A histidine on a helix of the ribonuclease P protein component from a Bacteroidales bacterium offers a binder both a ring to lean against and nitrogens for hydrogen bonds. Our binder is a nanobody, numbered sequentially along its chain rather than by an antibody scheme. Every structure and binding effect here is computed, and none is measured.

Target: MDFGFPKHEKVCFKKDIDALLESGDVVFRYPLRVLYRNNTGSECHRALFTVPKKSFKRAVVRNLLKRRMREAYRHLKHLLGGEPFCDLMFIYVAKEIKDYGSIFSKMGEILVKIAGSGTKGNDLPAADAAEVL

Starting nanobody: EVQLVESGGGQVETGGSLRLSCQASGSTSSIRAYAWFRQRPGKEREFVATINLRTGEATYGSSVKGRFTISRDNAKSTVYLQMNSLKPEDTAVYYCYARARSSVSWGQGTQVTVSS

Predicted structure:
Amino acid sequence: MDFGFPKHEKVCFKKDIDALLESGDVVFRYPLRVLYRNNTGSECHRALFTVPKKSFKRAVVRNLLKRRMREAYRHLKHLLGGEPFCDLMFIYVAKEIKDYGSIFSKMGEILVKIAGSGTKGNDLPAADAAEVL
Amino acid sequence: EVQLVESGGGQVETGGSLRLSCQASGSTSSIRAYAWFRQRPGKEREFVATINLRTGEATYGSSVKGRFTISRDNAKSTVYLQMNSLKPEDTAVYYCYARARSSVSWGQGTQVTVSS
């Protein structure tokens, strides 16, 4: 049963989680830290959402934050497009509860950066270089 | 491949409006989404808006929600950003982004300057 995030789009095998933790590339946009691997063995993009128990002891709060991240991802994952398919681990790193809008905005920035790392296309003019020039 | 060209930037007074355009060319039938990003002086690039071409859903960054509207004209392979109630903080280079089936593309950017 789909609840807005299909099971086949979840990272659930220990080897894939271990690969993310050991060798994943990192993108950071507070309050989100994201580990990712461009993984050509999968048939789709797959994601895992984590909220550290040490940061939020109440499960209802952790589930709220996970739900906000999943919902933002569902609406924005189209920015990743098709191949190369990747595995992603989203880690909530703030100590305070951020609203959906701020999580959503940072998710968009993260997904576009990840999409650019694994695909062909024209290069974005370097943001610092464009401003200096 | 897809190429993107932004236009419509310029100088406007606080409270004014501008409409940015981004015309796509090349393999435009493969485009699945458009987005706008901006980079303010001395800041990291930030998300402004996106539109999902499969669903038609538009979504916005919190700093522009309610003031900016993304839209598209699929026949012209063009995406727009209507910017209303402009503030000096909206001064930035605005970049168009397209996600195609197997590629991503960025435009070269267009400058928007909002004066007091």

That histidine is the target's His78, and the nanobody surrounds it with Ala33, Thr50 and Asn52. The framework lies against a second target helix around Val112, while CDR3 reaches the loop after Leu80. Each variant is built on the incumbent, the best design so far, and compared with it.

## Variant 1

T50L+S102H ranks far lower, with no reliably modelled complex. In CDR2, Thr50 hydrogen-bonds to the target's His78, which leucine cannot do, whereas CDR3's Ser102 only grazes the target. The missing hydroxyl is a plausible cause, though the substitutions are not separated.

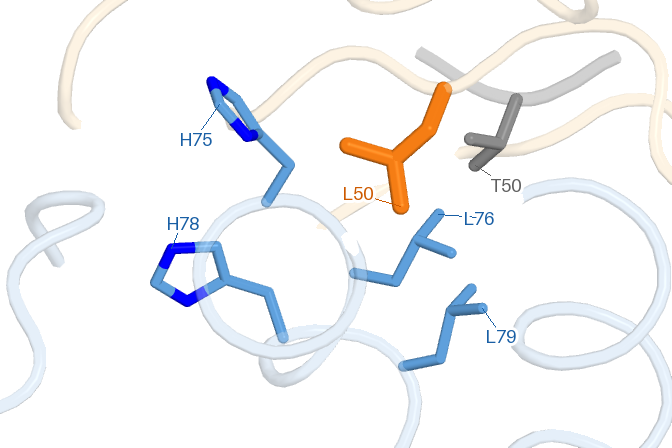
T50L beside target His75, Leu76, His78 and Leu79, with the old side chain gray, the new one orange and target residues blue. These views use one predicted model apiece and draw its polar contacts as dashes; a bond that most other predictions lack is treated as absent in the text.

## Variant 2

S102V+S105T is predicted to be tolerated, ranking about level, so the incumbent stays. Both CDR3 positions remain peripheral, 102 near the target's Glu83 and Thr119, and 105 near its Asn122. Such light contact probably leaves room for different side chains.

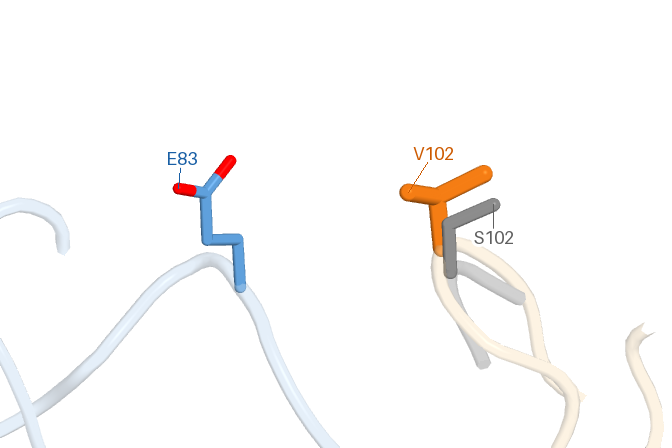
S102V with target Glu83.

## Variant 3

T50H+T59L is predicted to be severely damaging, and the complex becomes uncertain. Histidine replaces the small partner of the target's His78 with a bulky ring, while leucine enlarges the CDR2 residue resting on the target's Phe104. Crowding at either place could be responsible.

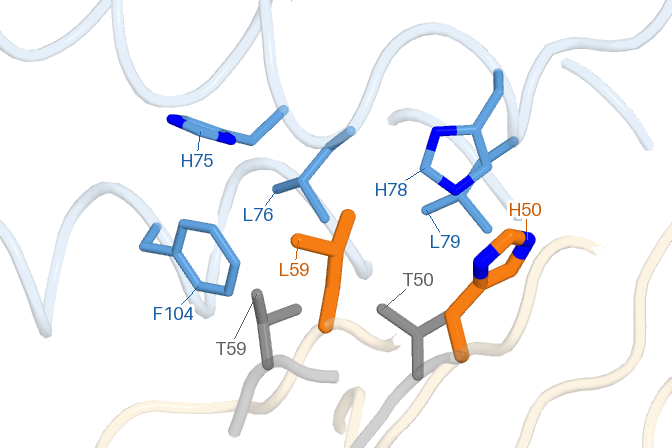
T50H+T59L with target His75, Leu76, His78, Leu79 and Phe104.

## Variant 4

T59S+S105V ranks higher and becomes the incumbent. Ser59 still meets the target's Phe104, Val105 only brushes its Asn122, and framework Ser62 gains contact with its Gly101. A smaller residue 59 may let the surfaces settle closer, but neither substitution can claim the credit alone.

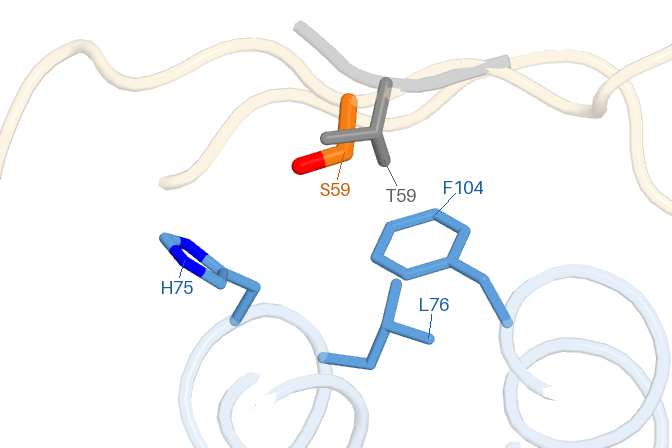
T59S with target His75, Leu76 and Phe104.

## Variant 5

S59N+S103A leaves the ranking essentially unchanged and is not kept. Asn59 reaches the target's His75 as well as Phe104, and CDR3 position 103 stays marginal. Elsewhere, the nanobody's Ala33 and Tyr95 lose contact with His78 and Pro125, respectively, perhaps cancelling any gain.

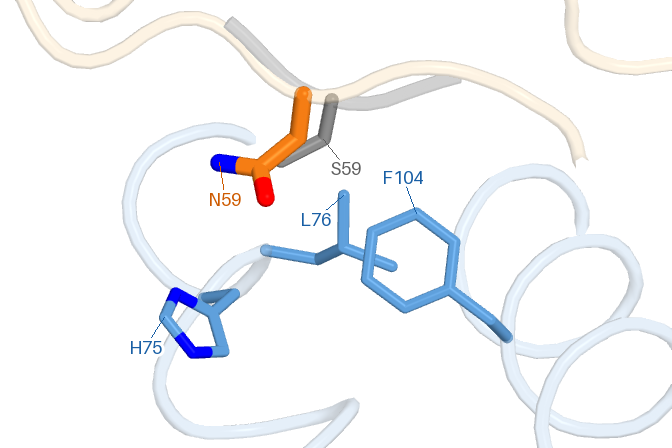
S59N with target His75, Leu76 and Phe104.

## Variant 6

S59M ranks lower. Methionine also touches the target's His75 and Phe104, and the nanobody's Thr55 picks up Met1, but Ser62 loses the target's Gly101. The long side chain may prop the neighbouring framework away from the helix.

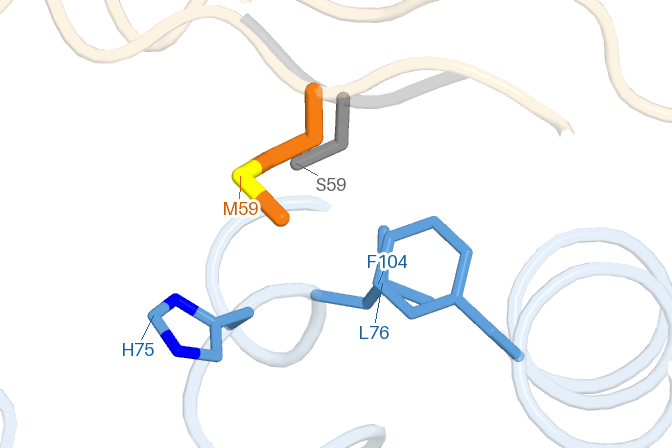
S59M with target His75, Leu76 and Phe104.

## Variant 7

A35T+T50S ranks far lower, and no binding arrangement is predicted with confidence. CDR1's Ala35, just within reach of the target's Leu79, grows a branch, while position 50 keeps its hydroxyl but loses a methyl. Either tight space at 35 or a need for threonine's shape beside His78 could explain it.

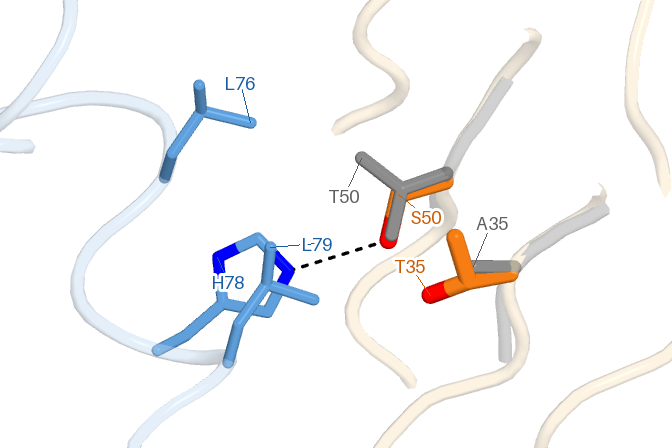
A35T+T50S with target Leu76, His78 and Leu79.

## Variant 8

A35N+I51L is predicted to be strongly damaging. Asn35 still only skims the target's Leu79, and CDR2's Leu51 loses a faint contact with its His78. In CDR3, Arg99 gains a hydrogen bond to Thr119, but Tyr97 and Arg99 lose bonds to the backbone of Leu79 and Glu83, and Val104 leaves Ala115. The pair seems to unsettle that loop indirectly.

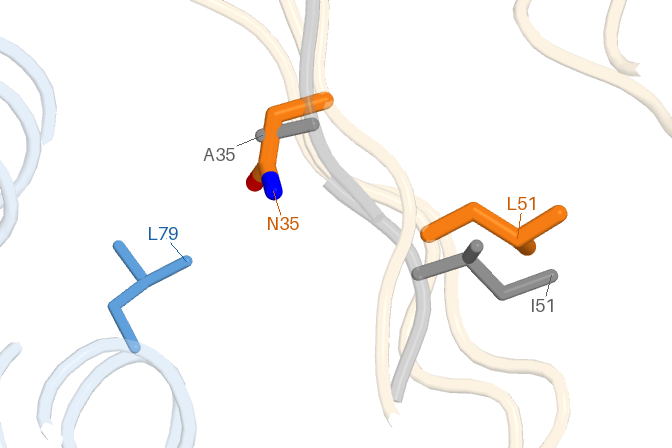
A35N+I51L with target Leu79.

## Variant 9

Y97M+S103G ranks lower. CDR3's Tyr97 lies against the target's Leu79 and Val112 and hydrogen-bonds to the Leu79 backbone, whereas methionine hardly reaches either. The nanobody's Arg99 takes up that backbone bond but loses its Glu83 bond and Leu80 packing. Losing the ring is a likely cost, although Gly103 may also loosen the loop.

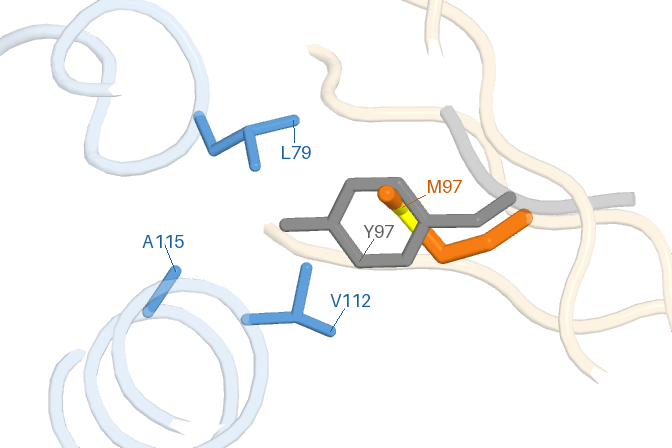
Y97M with target Leu79, Val112 and Ala115.

## Variant 10

E57F is predicted to be tolerated, with no real gain, and is set aside. CDR2 trades a hydrogen bond to the target's His75 for aromatic contact with His75 and Phe3. Meanwhile, the nanobody's Glu44 approaches the like-charged Glu109, Ala33 loses His78, and Arg99 loses its Glu83 bond. The new packing may just offset these costs.

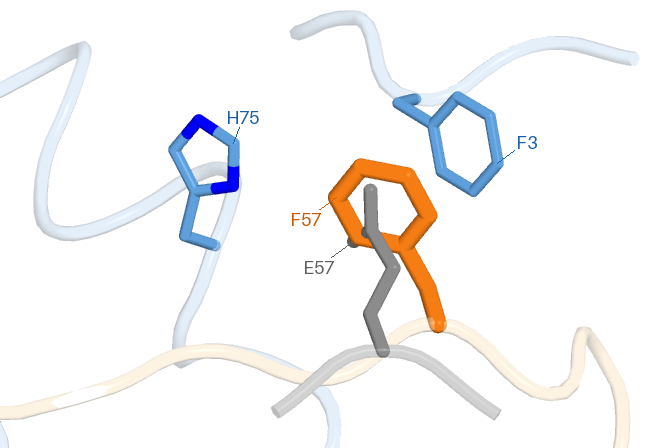
E57F with target Phe3 and His75.

## Variant 11

R99Y ranks far lower, leaving no dependable model of the complex. The nanobody's Arg99 rests against the target's Leu80 and Gly81 and hydrogen-bonds to the backbone of Leu80, Gly82 and Glu83. Arginine's flexible reach and multiple donors suit exposed carbonyls at a helix end, and tyrosine probably cannot reproduce that network.

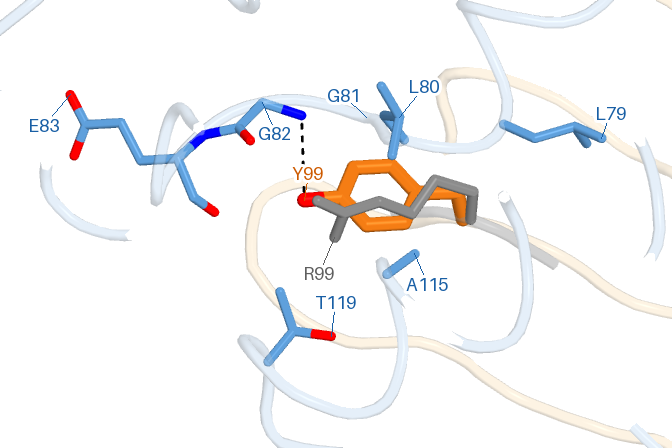
R99Y with target Leu79, Leu80, Gly81, Gly82, Glu83, Ala115 and Thr119.

## Variant 12

A33M is predicted to be severely damaging, and the nanobody can no longer be placed confidently. CDR1's Ala33 sits directly against the target's His78, so there may simply be no room for methionine.

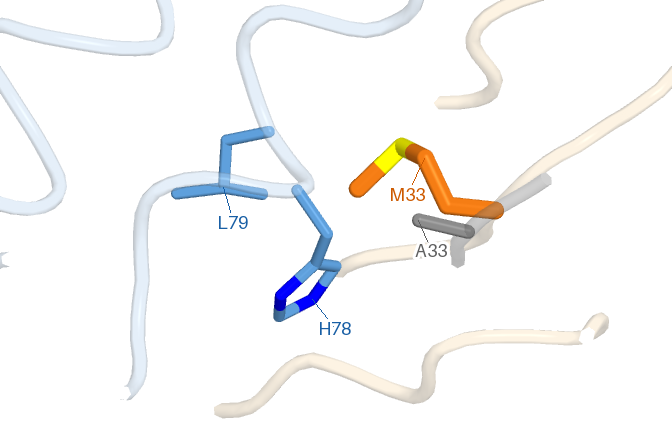
A33M with target His78 and Leu79.

## Variant 13

Y97F is predicted to be advantageous and gives us a new incumbent. Phe97 keeps the ring against the target's Leu79 and Val112 while giving up the hydrogen bond to the Leu79 backbone. In these hydrophobic surroundings, burying a hydroxyl may cost more than its bond repays.

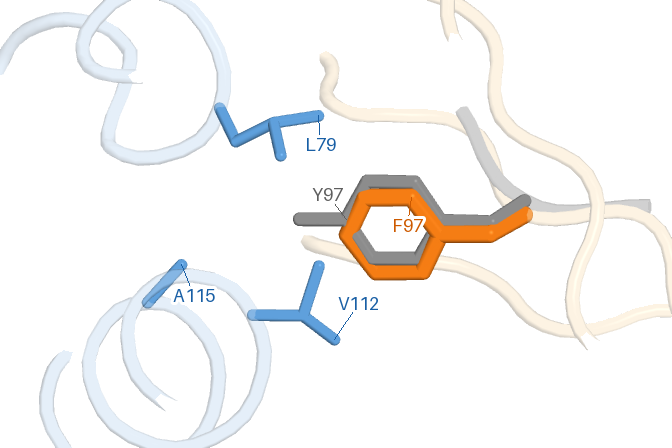
Y97F with target Leu79, Val112 and Ala115.

## Variant 14

A33V ranks far lower. Alanine only grazes the target's His78 in this incumbent, and valine makes fuller contact, so the contacts alone do not explain the drop. Together with the methionine result, it suggests that position 33 needs to stay small.

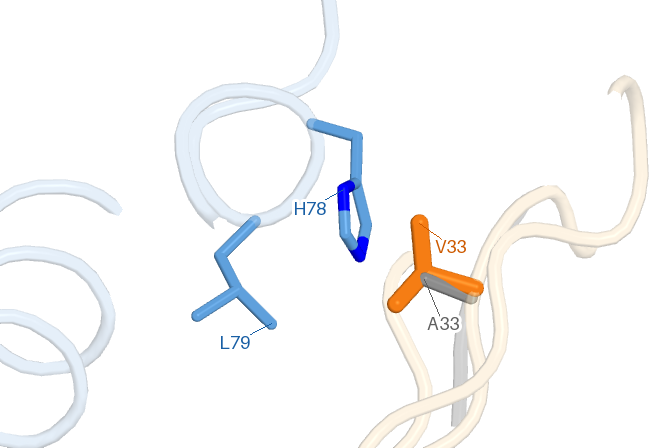
A33V with target His78 and Leu79.

## Variant 15

S59G+S102R ranks higher and is carried forward. Gly59 retreats from the target's Phe104, and Arg102 only brushes its Thr119 and Lys120. The backbones of the nanobody's Phe47 and Ser62 gain hydrogen bonds to the target's Glu109 and Ser105, and Glu57 settles against His75, while Thr50 loses some packing with His78. A closer framework fit is plausible, but the two contributions remain unresolved.

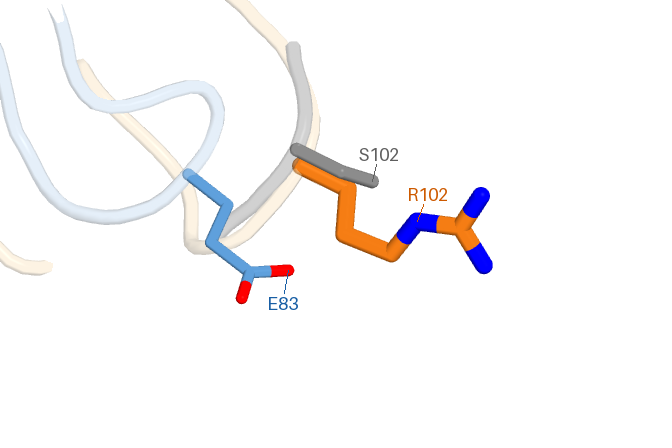
S102R with target Glu83.

## Variant 16

V104N is predicted to be damaging. CDR3's Val104 lies against the target's Ala115 and Gly116. Asparagine keeps the backbone bond to Lys120 and adds a hydrogen bond to Thr119, but gives up that packing. This patch appears to prefer a nonpolar partner.

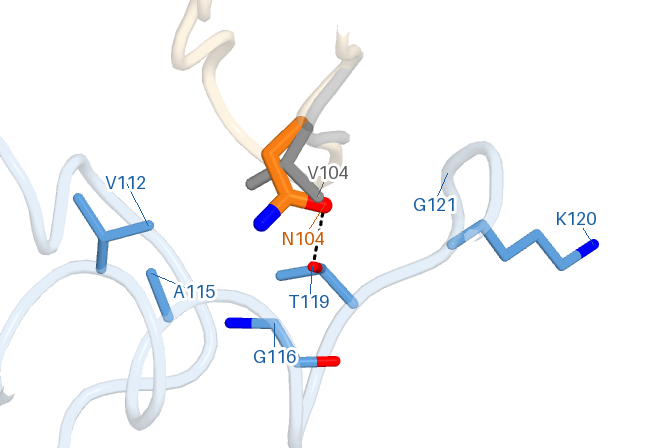
V104N with target Val112, Ala115, Gly116, Thr119, Lys120 and Gly121.

## Variant 17

A35L+E57D ranks far lower. Leu35 now presses against the target's Leu79, while the shorter Asp57 loses the hydrogen bond to its His75. The nanobody also loses the Thr50 bond to His78, the Glu44 salt bridge to Arg29 and the Phe47 contact with Gly108. Added bulk at 35 may shift the interface, though aspartate could share the blame.

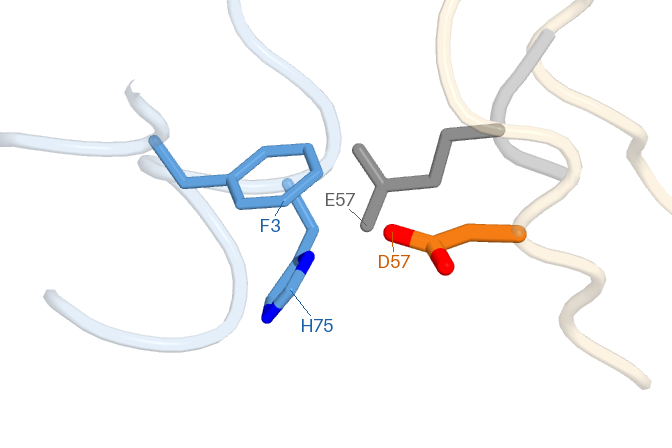
E57D with target Phe3 and His75.

## What this target wants

The best design is variant 15, which carries T59G+Y97F+S102R+S105V relative to the start. It ranks far higher than the starting nanobody, and its interface is predicted with confidence.

Final nanobody: EVQLVESGGGQVETGGSLRLSCQASGSTSSIRAYAWFRQRPGKEREFVATINLRTGEAGYGSSVKGRFTISRDNAKSTVYLQMNSLKPEDTAVYYCFARARRSVVWGQGTQVTVSS

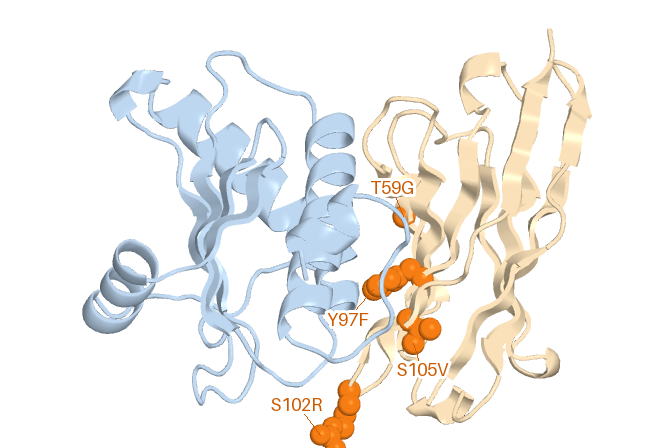
The final complex, with the target pale blue, the nanobody pale orange and side chains that differ from the start as orange spheres.

Around the target's His78 and Leu79, the predictions favor compact nanobody residues: alanine at 33 and 35, and a hydrogen-bonding threonine at 50. Every variant altering these ranks far lower, although only position 33 is tested alone. Position 59 fares best in designs with serine or glycine, and position 57 can meet His75 with either glutamate or phenylalanine.

In CDR3, they favor phenylalanine at 97 against the target's Val112, arginine at 99 for the backbone around Leu80, and nonpolar valine at 104 against Ala115 and Gly116. Peripheral positions 102, 103 and 105 appear more permissive. Framework Phe37, Phe47 and Trp106 supply aromatic packing throughout, though their importance is untested.

The predictions argue against adding bulk near the target's His78, placing a long side chain at 59, or trading nonpolar packing for a hydrogen bond at 104. At this site, more contact often fails to mean a better predicted fit.